Fitting a Nanobody to the Bacterial Toxin RelE

A protein surface that mixes leucines with charged side chains poses two problems at once. A binder must cover the nonpolar patches closely enough to exclude water, yet avoid burying the neighbouring charges without partners. The largely helical site considered here, on the bacterial addiction module toxin RelE, was such a surface, and the binder was a nanobody of 118 residues.

Target sequence: MEFIETPTFTRLILELLTDDEYRELQNLLIEDPERGEIIKGGGGIRKVRYALPGRGKSGGIRVIYYLVAKESQILMLLAYPKSRKDNLTDRETAILRSIVKEL

Starting nanobody: EVQLQESGGGLVQAGGSLRLSCAASGSLSDVSSFGWYRQAPGKQREVVAVIKIDGIARYVDSVKGRFTISRDNAKNTVYLQMNSLKPEDTAVYYCNVLRWLDGLDMEWGKGTLVTVSS

This is the structural model for those sequences.
Amino acid sequence: MEFIETPTFTRLILELLTDDEYRELQNLLIEDPERGEIIKGGGGIRKVRYALPGRGKSGGIRVIYYLVAKESQILMLLAYPKSRKDNLTDRETAILRSIVKEL
Amino acid sequence: EVQLQESGGGLVQAGGSLRLSCAASGSLSDVSSFGWYRQAPGKQREVVAVIKIDGIARYVDSVKGRFTISRDNAKNTVYLQMNSLKPEDTAVYYCNVLRWLDGLDMEWGKGTLVTVSS
């Protein structure tokens, strides 16, 4: 399984997770690539929650990704803390859809 | 929209120091963080350091203890102080800003070349 990260994702994950936590998230997606729920209108993008052990009540993050099943690839698109953002807007969803349509 | 211009690159011997600057102009009101990336010949662009608007800085392991990211709010300028430079630090260095989702279509400038000779 290959992980492909956008420049925005690489930066956000550096801000949000340790290397060990990110490896744990990657392992969860390797075990079940369809773990995240499909986001309506996103052309197949998924949202998964990753809980941050020991980080308190607002420690969870959301990760937006796209599974390229035929290529055994996961495209990592966006990450954000729940305290910052609850759901993607329709505009944000459309932007992410346009990115994955070119695959 | 934000305009970003990098400067301060050059040729330096291993063990030397450089300070890169990134002048930012335009709308900065919803910026959450500033970042430095680098791209070595034949490699993908990688994040090097970020500084959040609250001043908290994060670094990739390969530069921890050698590089320092900082910001001058009055000048809207972000710096990367690079000490104890190594030949593997040779790359074009780019800065950017992160706005929520606006960074999905990041515009990259020309960057500033850093060459570290042995």
């Amino acid at each position: 399984m290959e992980f492909i990260e956008t420049p925005t994702f690489t930066r956000l994950i550096l801000e949000l997770l340790t290397d060990d936590e990110y490896r744990e998230l990657q392992n969860l997606l390797i075990e079940d690539p369809e773990r995240g729920e499909i986001i309506k209108g996103g052309g197949g993008i998924r949202k998964v929650r990753y809980a941050l052990p020991g980080r308190g009540k607002s420690g969870g993050i959301r990760v937006i990704y796209y599974l390229v099943a035929k290529e055994s690839q996961i495209l990592m698109l966006l990450a954000y803390p729940k305290s910052r953002k609850d759901n993607l807007t329709d505009r944000e969803t459309a932007i992410l859809r346009s990115i994955v349509k070119e695959l | 929209e934000v305009q970003l211009q990098e400067s301060g690159g050059g040729l330096v011997q291993a063990g030397g120091s450089l300070r890169l600057s990134c002048a930012a102009s335009g709308s900065l009101s919803d910026v959450s963080s500033f970042g430095w990336y680098r791209q070595a010949p034949g490699k993908q662009r990688e994040v090097v350091a970020v500084i959040k608007i609250d001043g908290i800085a994060r670094y990739v392991d390969s530069v921890k203890g050698r590089f320092t990211i900082s910001r001058d709010n009055a000048k809207n300028t972000v710096y990367l102080q690079m000490n104890s430079l190594k030949p593997e630090d040779t790359a074009v260095y780019y800065c950017n800003v992160l706005r929520w989702l606006d960074g999905l279509d990041m515009e990259w400038g020309k960057g500033t070349l850093v060459t570290v000779s042995s």

All structures and outcomes were computed rather than measured, with each variant judged by its predicted interface. Residues were numbered sequentially along each chain, not by an antibody convention. Every variant was made from, and compared with, the best design so far, called the working design. At first this was the starting nanobody, which had no reliable placement on the target.

The edits F34W and G35L, in the binder's CDR1, scored below the working design. Both added nonpolar bulk, but the nanobody remained without a dependable pose, so no contact could explain the drop.

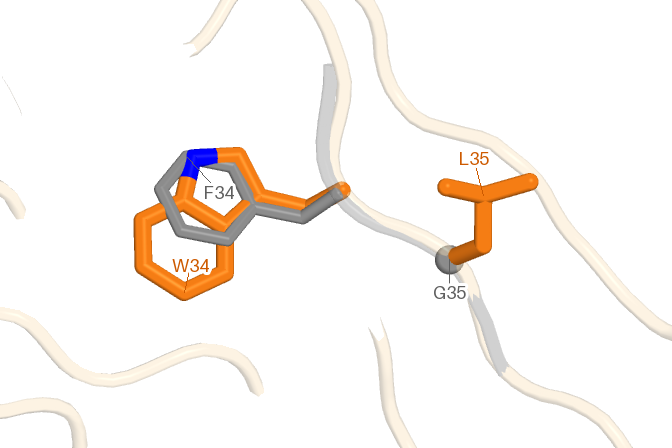
F34W and G35L, with the old binder laid onto the new pose and no target residue near enough to draw; close-ups show old side chains in gray, new ones in orange and target residues in blue. Here and below, any dashes link polar atoms that lie close in one sampled model; the description keeps to bonds found in a majority of the models.

D102R, in CDR3, also scored below the working design. It exchanged a negative charge for a positive one, with the binder's placement uncertain before and after.

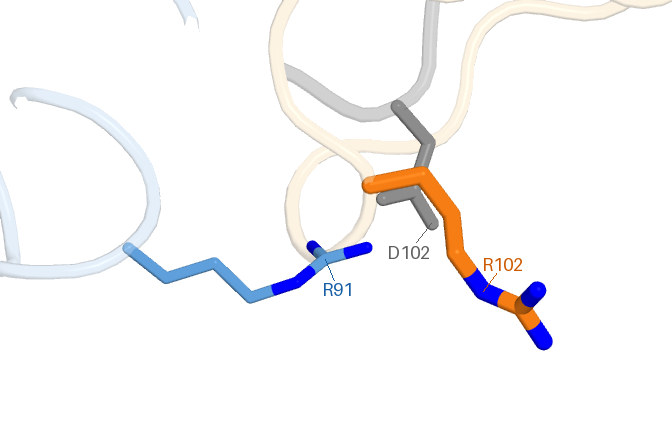
D102R with the target's Arg91.

Pairing F34G in CDR1 with W100Y in CDR3 gave a score below the working design. One aromatic ring was removed and another made smaller, and no trustworthy interface emerged.

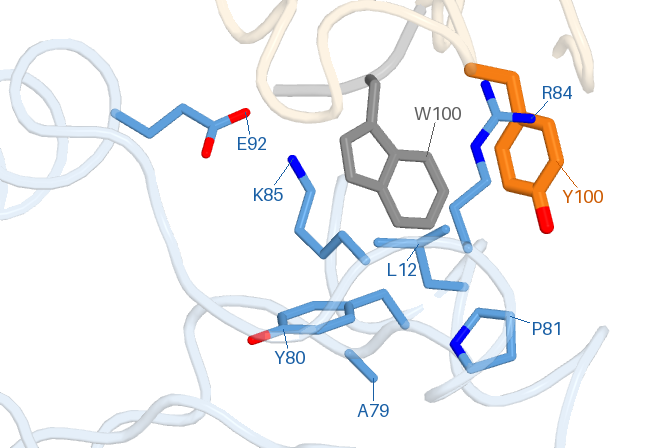
W100Y with target residues including Leu12, Tyr80, Pro81 and Arg84.

A variant carrying G35Y in CDR1 and R58K in CDR2 scored below the working design. It added a ring and exchanged one basic side chain for another, but the pose stayed unresolved.

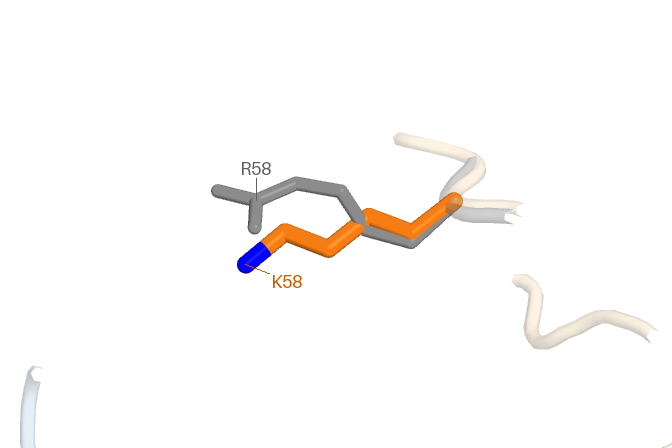
R58K, with the old binder laid onto the new pose and no target residue close enough to draw.

With K52R in CDR2, the score fell below the working design's. Arginine kept the charge and offered more hydrogen-bond donors, yet there were no reliable contacts to compare.

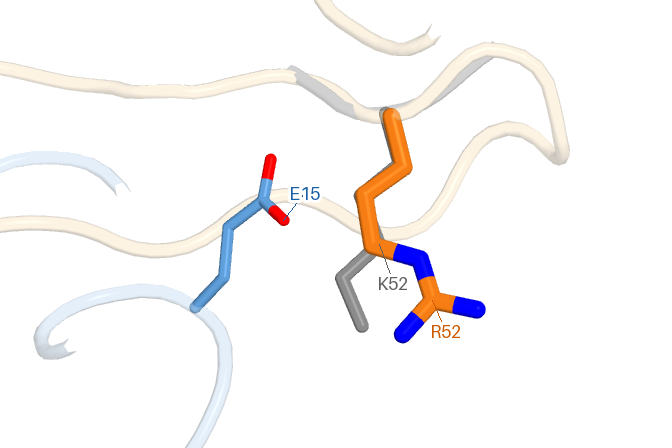
K52R with the target's Glu15.

S33T in CDR1 and L104F in CDR3 together scored below the working design. Both enlarged a side chain while preserving its general character, and the binder still had no settled position.

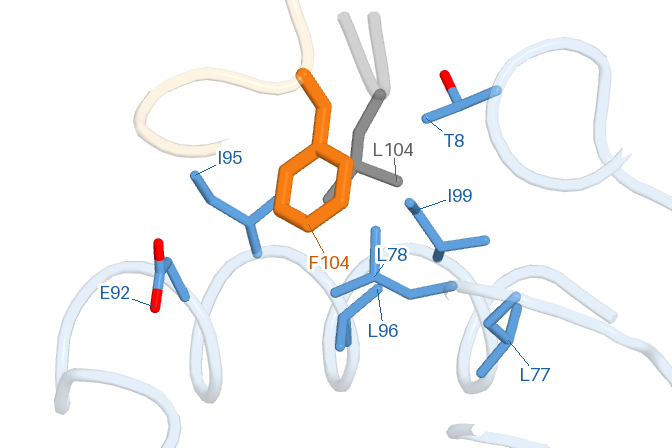
L104F with target residues including Leu78, Glu92, Ile95 and Leu96.

L101D, in CDR3, scored above the working design and was carried forward. The binder now had a discernible pose, in which Asp101 grazed the target's Lys85. An acid may have suited that basic neighbourhood better than leucine, although so light a contact was only a partial explanation.

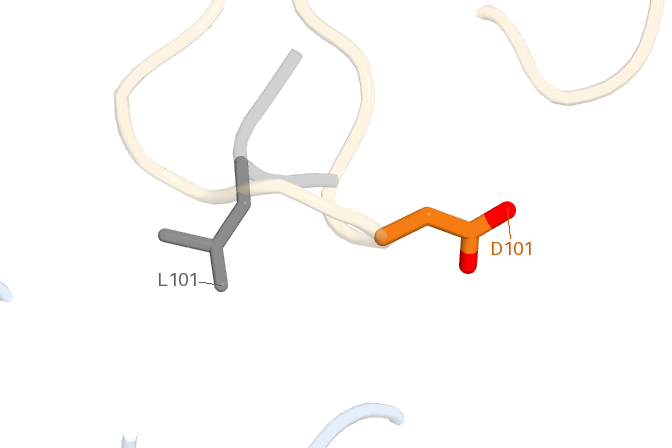
L101D, with the old binder laid onto the new pose and no target residue close enough to draw.

Adding F34Y in CDR1 and G103P in CDR3 put the score far above the working design's, and both edits were kept. The binder's Tyr34 only brushed the target's Arg11, as the phenylalanine had. Where Gly103 had skimmed the target's Thr8, Pro103 rested against its Leu12, Leu78 and Lys85. The binder's Leu104 also reached target Leu96, Asp101 gained a backbone hydrogen bond to target Lys85, and Ser32 switched its hydrogen bond from target Glu15 to Arg84. Proline supplies a nonpolar ring and restricts the backbone, so it plausibly organized the loop, but its effect was not separated from that of Tyr34.

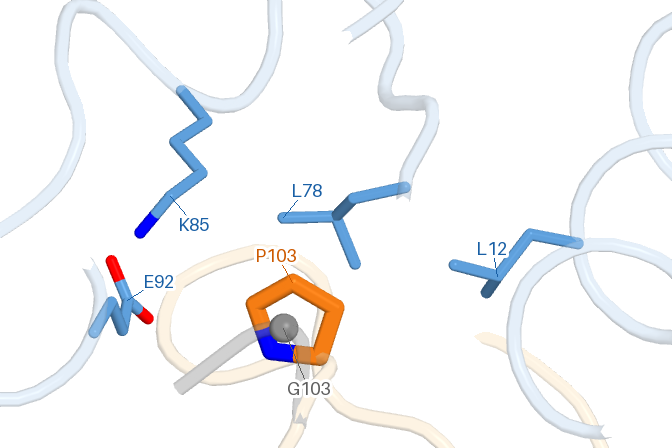
G103P with the target's Leu12, Leu78, Lys85 and Glu92.

V50F and Y59N, both in CDR2, scored about level with the working design and were not adopted. The binder's Phe50 covered the same target residues as valine, Arg11, Leu14 and Glu15, while Asn59 lost the tyrosine's faint touch on Leu14. The binder's Arg58 gained a salt bridge to target Asp19, and Asn96 a hydrogen bond to target Arg11, but some packing on the target's Leu14 and Arg11 disappeared. Gains and losses apparently cancelled.

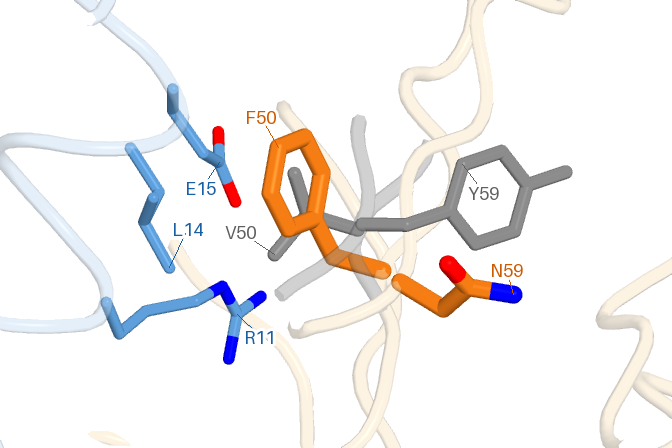
V50F and Y59N with the target's Arg11, Leu14 and Glu15.

W100M, in CDR3, scored below the working design. The binder's tryptophan had spanned the target's Leu12, Glu15, Leu16, Tyr80, Pro81 and Arg84, and methionine no longer reached Glu15 or Leu16. A slender chain probably could not cover a patch that accommodated a broad indole ring.

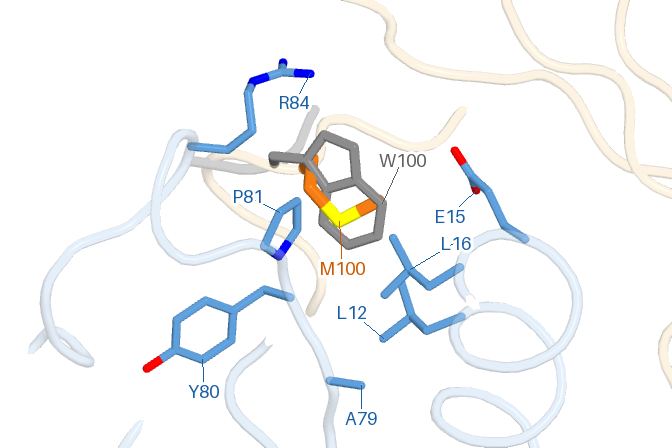
W100M with target residues including Leu12, Glu15, Leu16 and Tyr80.

W100L likewise came in below the working design. Leucine retained the target's Glu15, Leu16, Pro81 and Arg84 but lost Leu12 and Tyr80. The binder's Ser32 also lost its hydrogen bond to target Arg84, and Asp102 its salt bridge to target Arg91. Each smaller replacement thus left a different part of the patch bare, suggesting that nonpolar character alone was not enough.

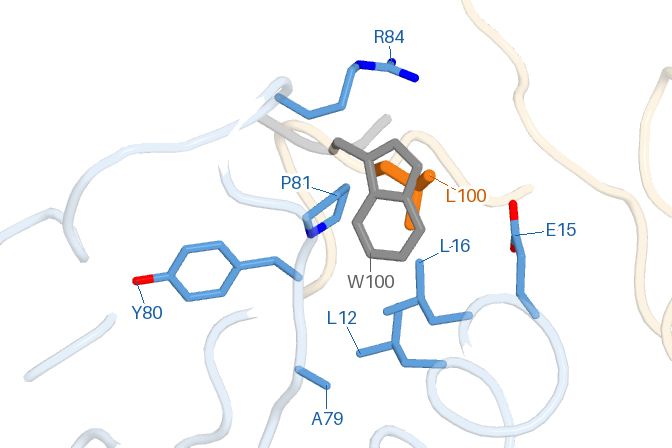
W100L with target residues including Leu12, Leu16, Tyr80 and Pro81.

The combination of K52Y in CDR2 and D102F in CDR3 scored far below the working design. The binder's Lys52 had lain against target Glu15, while Asp102 had formed its salt bridge to target Arg91 despite sitting near the like charge of Glu92. With aromatic rings at both positions, the pose became unreliable. Bulky, uncharged groups may have fitted these charged surroundings poorly, though neither edit could be blamed individually.

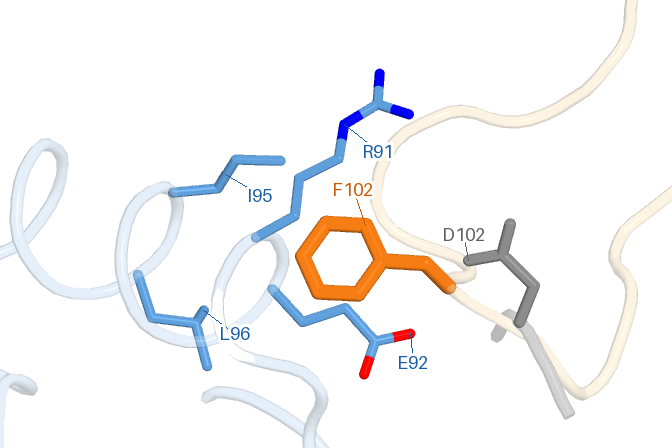
D102F with the target's Arg91, Glu92, Ile95 and Leu96.

L98R with D101E, both in CDR3, fell far below the working design. The binder's Leu98 had packed against the target's Arg11 and Leu12, and Asp101 had made the backbone hydrogen bond to its Lys85. The variant had no dependable pose. A new positive charge beside target Arg11 was a plausible cause, but the longer acid at 101 could also have disturbed the loop.

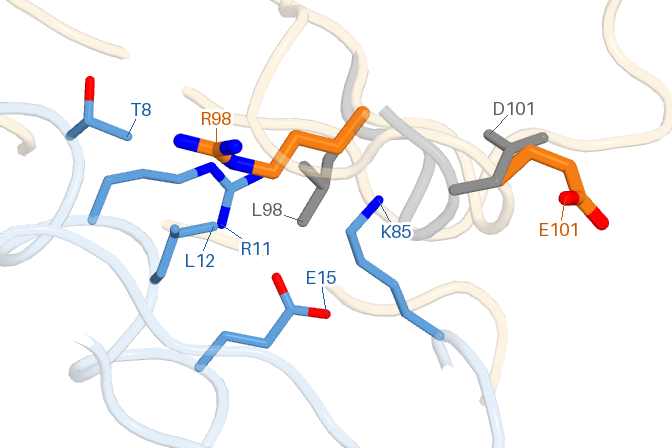
L98R and D101E, with the variant laid onto the earlier design's pose, among target residues including Arg11, Leu12 and Lys85.

For K52Q and Y59F in CDR2, the score was about even with the working design's, and neither was kept. The binder's Gln52 hydrogen-bonded to the backbone of target Glu15, the residue on which lysine had rested. Phe59 brushed target Leu14 just as tyrosine had. Evidently neither the charge at 52 nor the hydroxyl at 59 was essential.

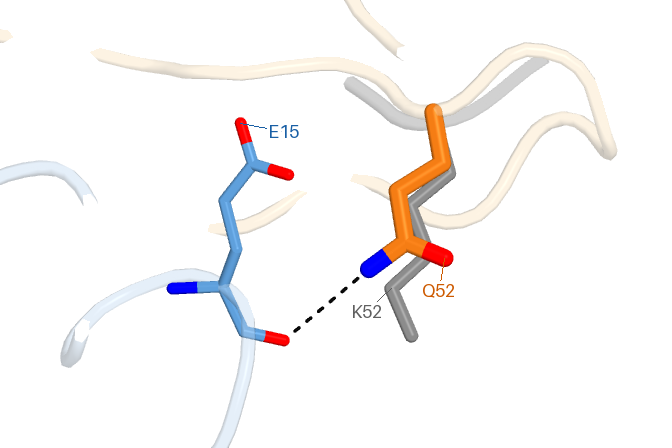
K52Q with the target's Glu15.

R58K alone matched the working design, near enough, and was set aside. The binder's lysine still packed against target Leu14 but lost the arginine's hydrogen bonds to the backbone of the target's Leu14 and Leu17. Those bonds appeared to add little to predicted binding.

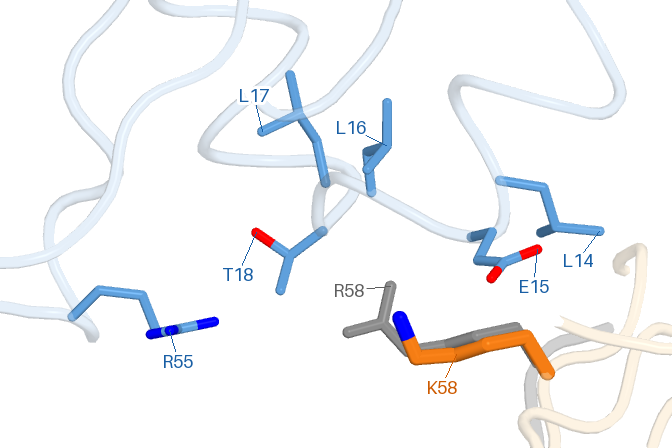
R58K with target residues including Leu14, Leu17 and Arg55.

S32V in CDR1, combined with P103G in CDR3, scored far below the working design and left the pose uncertain. Valine lacked the hydroxyl that the binder's Ser32 had offered to target Arg84, and glycine removed the ring that had met the target's Leu12, Leu78 and Lys85. The result was consistent with an important role for proline, but the lost serine could also have contributed.

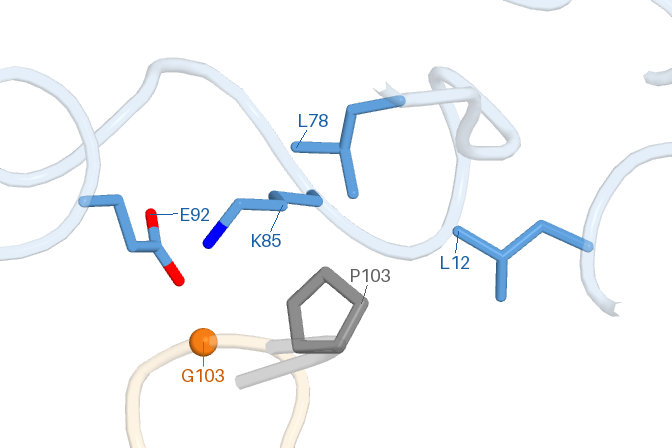
P103G, with the variant laid onto the earlier design's pose, beside the target's Leu12, Leu78, Lys85 and Glu92.

When S33I in CDR1 accompanied R58K, the variant scored far below the working design and had no reliable placement. Since R58K alone had made little difference, S33I was the likely cause. The binder's Ser33 had hydrogen-bonded to the target's Arg11 and Glu15, and isoleucine put a larger, nonpolar group between those charges.

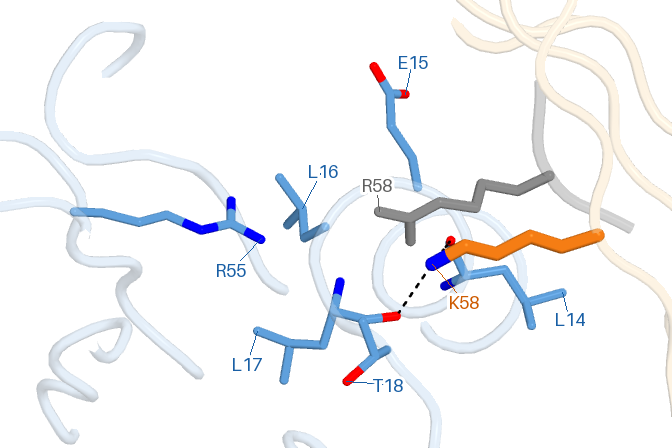
R58K with target residues including Leu14, Glu15 and Leu17.

S33R in CDR1 and L104I in CDR3 also landed far below the working design, again without a settled pose. Arginine could have crowded the serine's place and repelled target Arg11. Isoleucine, which branches closer to the backbone, could have spoiled the fit of the binder's Leu104 against the target's Leu78, Glu92, Ile95 and Leu96. Their shares of the loss remained unknown.

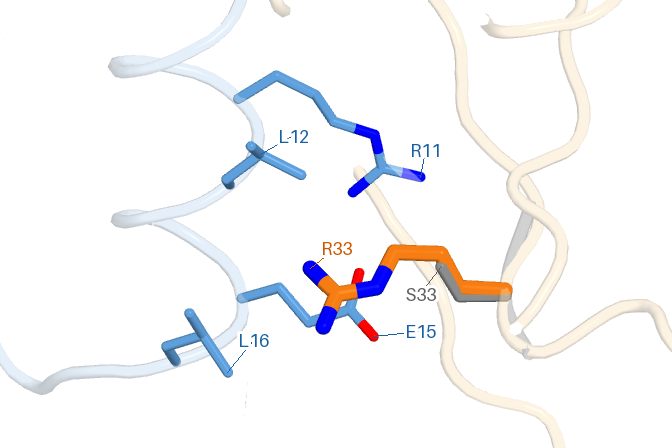
S33R, with the variant laid onto the earlier design's pose, beside the target's Arg11, Leu12, Glu15 and Leu16.

K52R in CDR2 together with D102R in CDR3 scored above the working design, and both were retained. The binder's Arg52 lay against target Glu15 as lysine had, though close to the like charge of target Arg55. Arg102 only grazed the target's Lys85 and Glu92, but the edit removed an acid from beside Glu92, and the binder's Asp105 took over the salt bridge to target Arg91. Relieving repulsion while preserving an ion pair may have explained the gain, although the edits were not separated in this background. Each had scored below the starting nanobody when tried alone, a reminder that an edit's value can depend on the rest of the design.

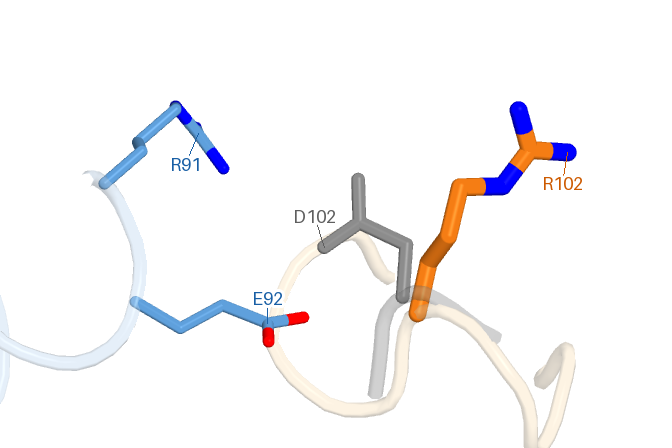
D102R with the target's Arg91 and Glu92.

This variant was the best overall. It carried F34Y, K52R, L101D, D102R and G103P, scored far above the starting nanobody and had a confidently predicted interface.

Final nanobody: EVQLQESGGGLVQAGGSLRLSCAASGSLSDVSSYGWYRQAPGKQREVVAVIRIDGIARYVDSVKGRFTISRDNAKNTVYLQMNSLKPEDTAVYYCNVLRWDRPLDMEWGKGTLVTVSS

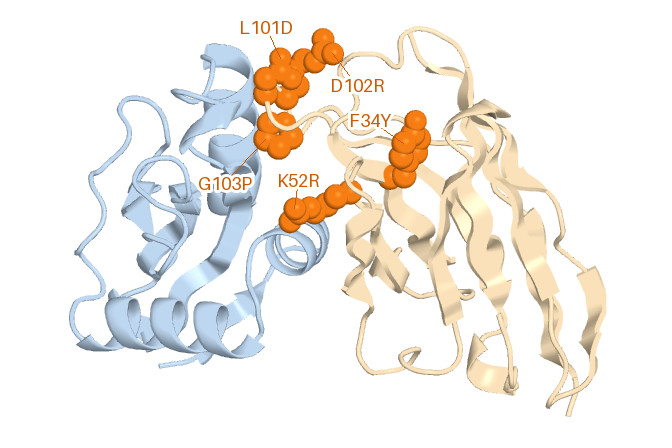
The final complex, with the target in pale blue, the binder in pale orange and side chains that differ from the start as orange spheres.

The predictions favored an interface carried largely by CDR3. They preferred the broad ring of the binder's Trp100 across the target's Leu12, Leu16, Tyr80 and Pro81, and supported a compact proline at 103 against target Leu12 and Leu78, with leucine at 104 reaching target Ile95 and Leu96. The binder's Leu98 and Met106 covered target Arg11 and Leu12, while its Tyr37, Val47 and Val50 extended the packing along the same helix.

For the target's charges, the predictions favored small hydrogen-bonding serines at binder positions 32 and 33, facing Arg84, Arg11 and Glu15, aspartate at 101 near Lys85, and an acidic partner for Arg91, ultimately the binder's Asp105. Arginines at 52 and 102 were favored as a pair, while binder positions 50, 58 and 59 tolerated the alternatives tried in the established pose. The changes to avoid were shrinking Trp100 and enlarging Ser33 and, on the less certain evidence of paired edits, removing Pro103 or Ser32, placing a positive charge at 98, or putting aromatic rings at 52 and 102.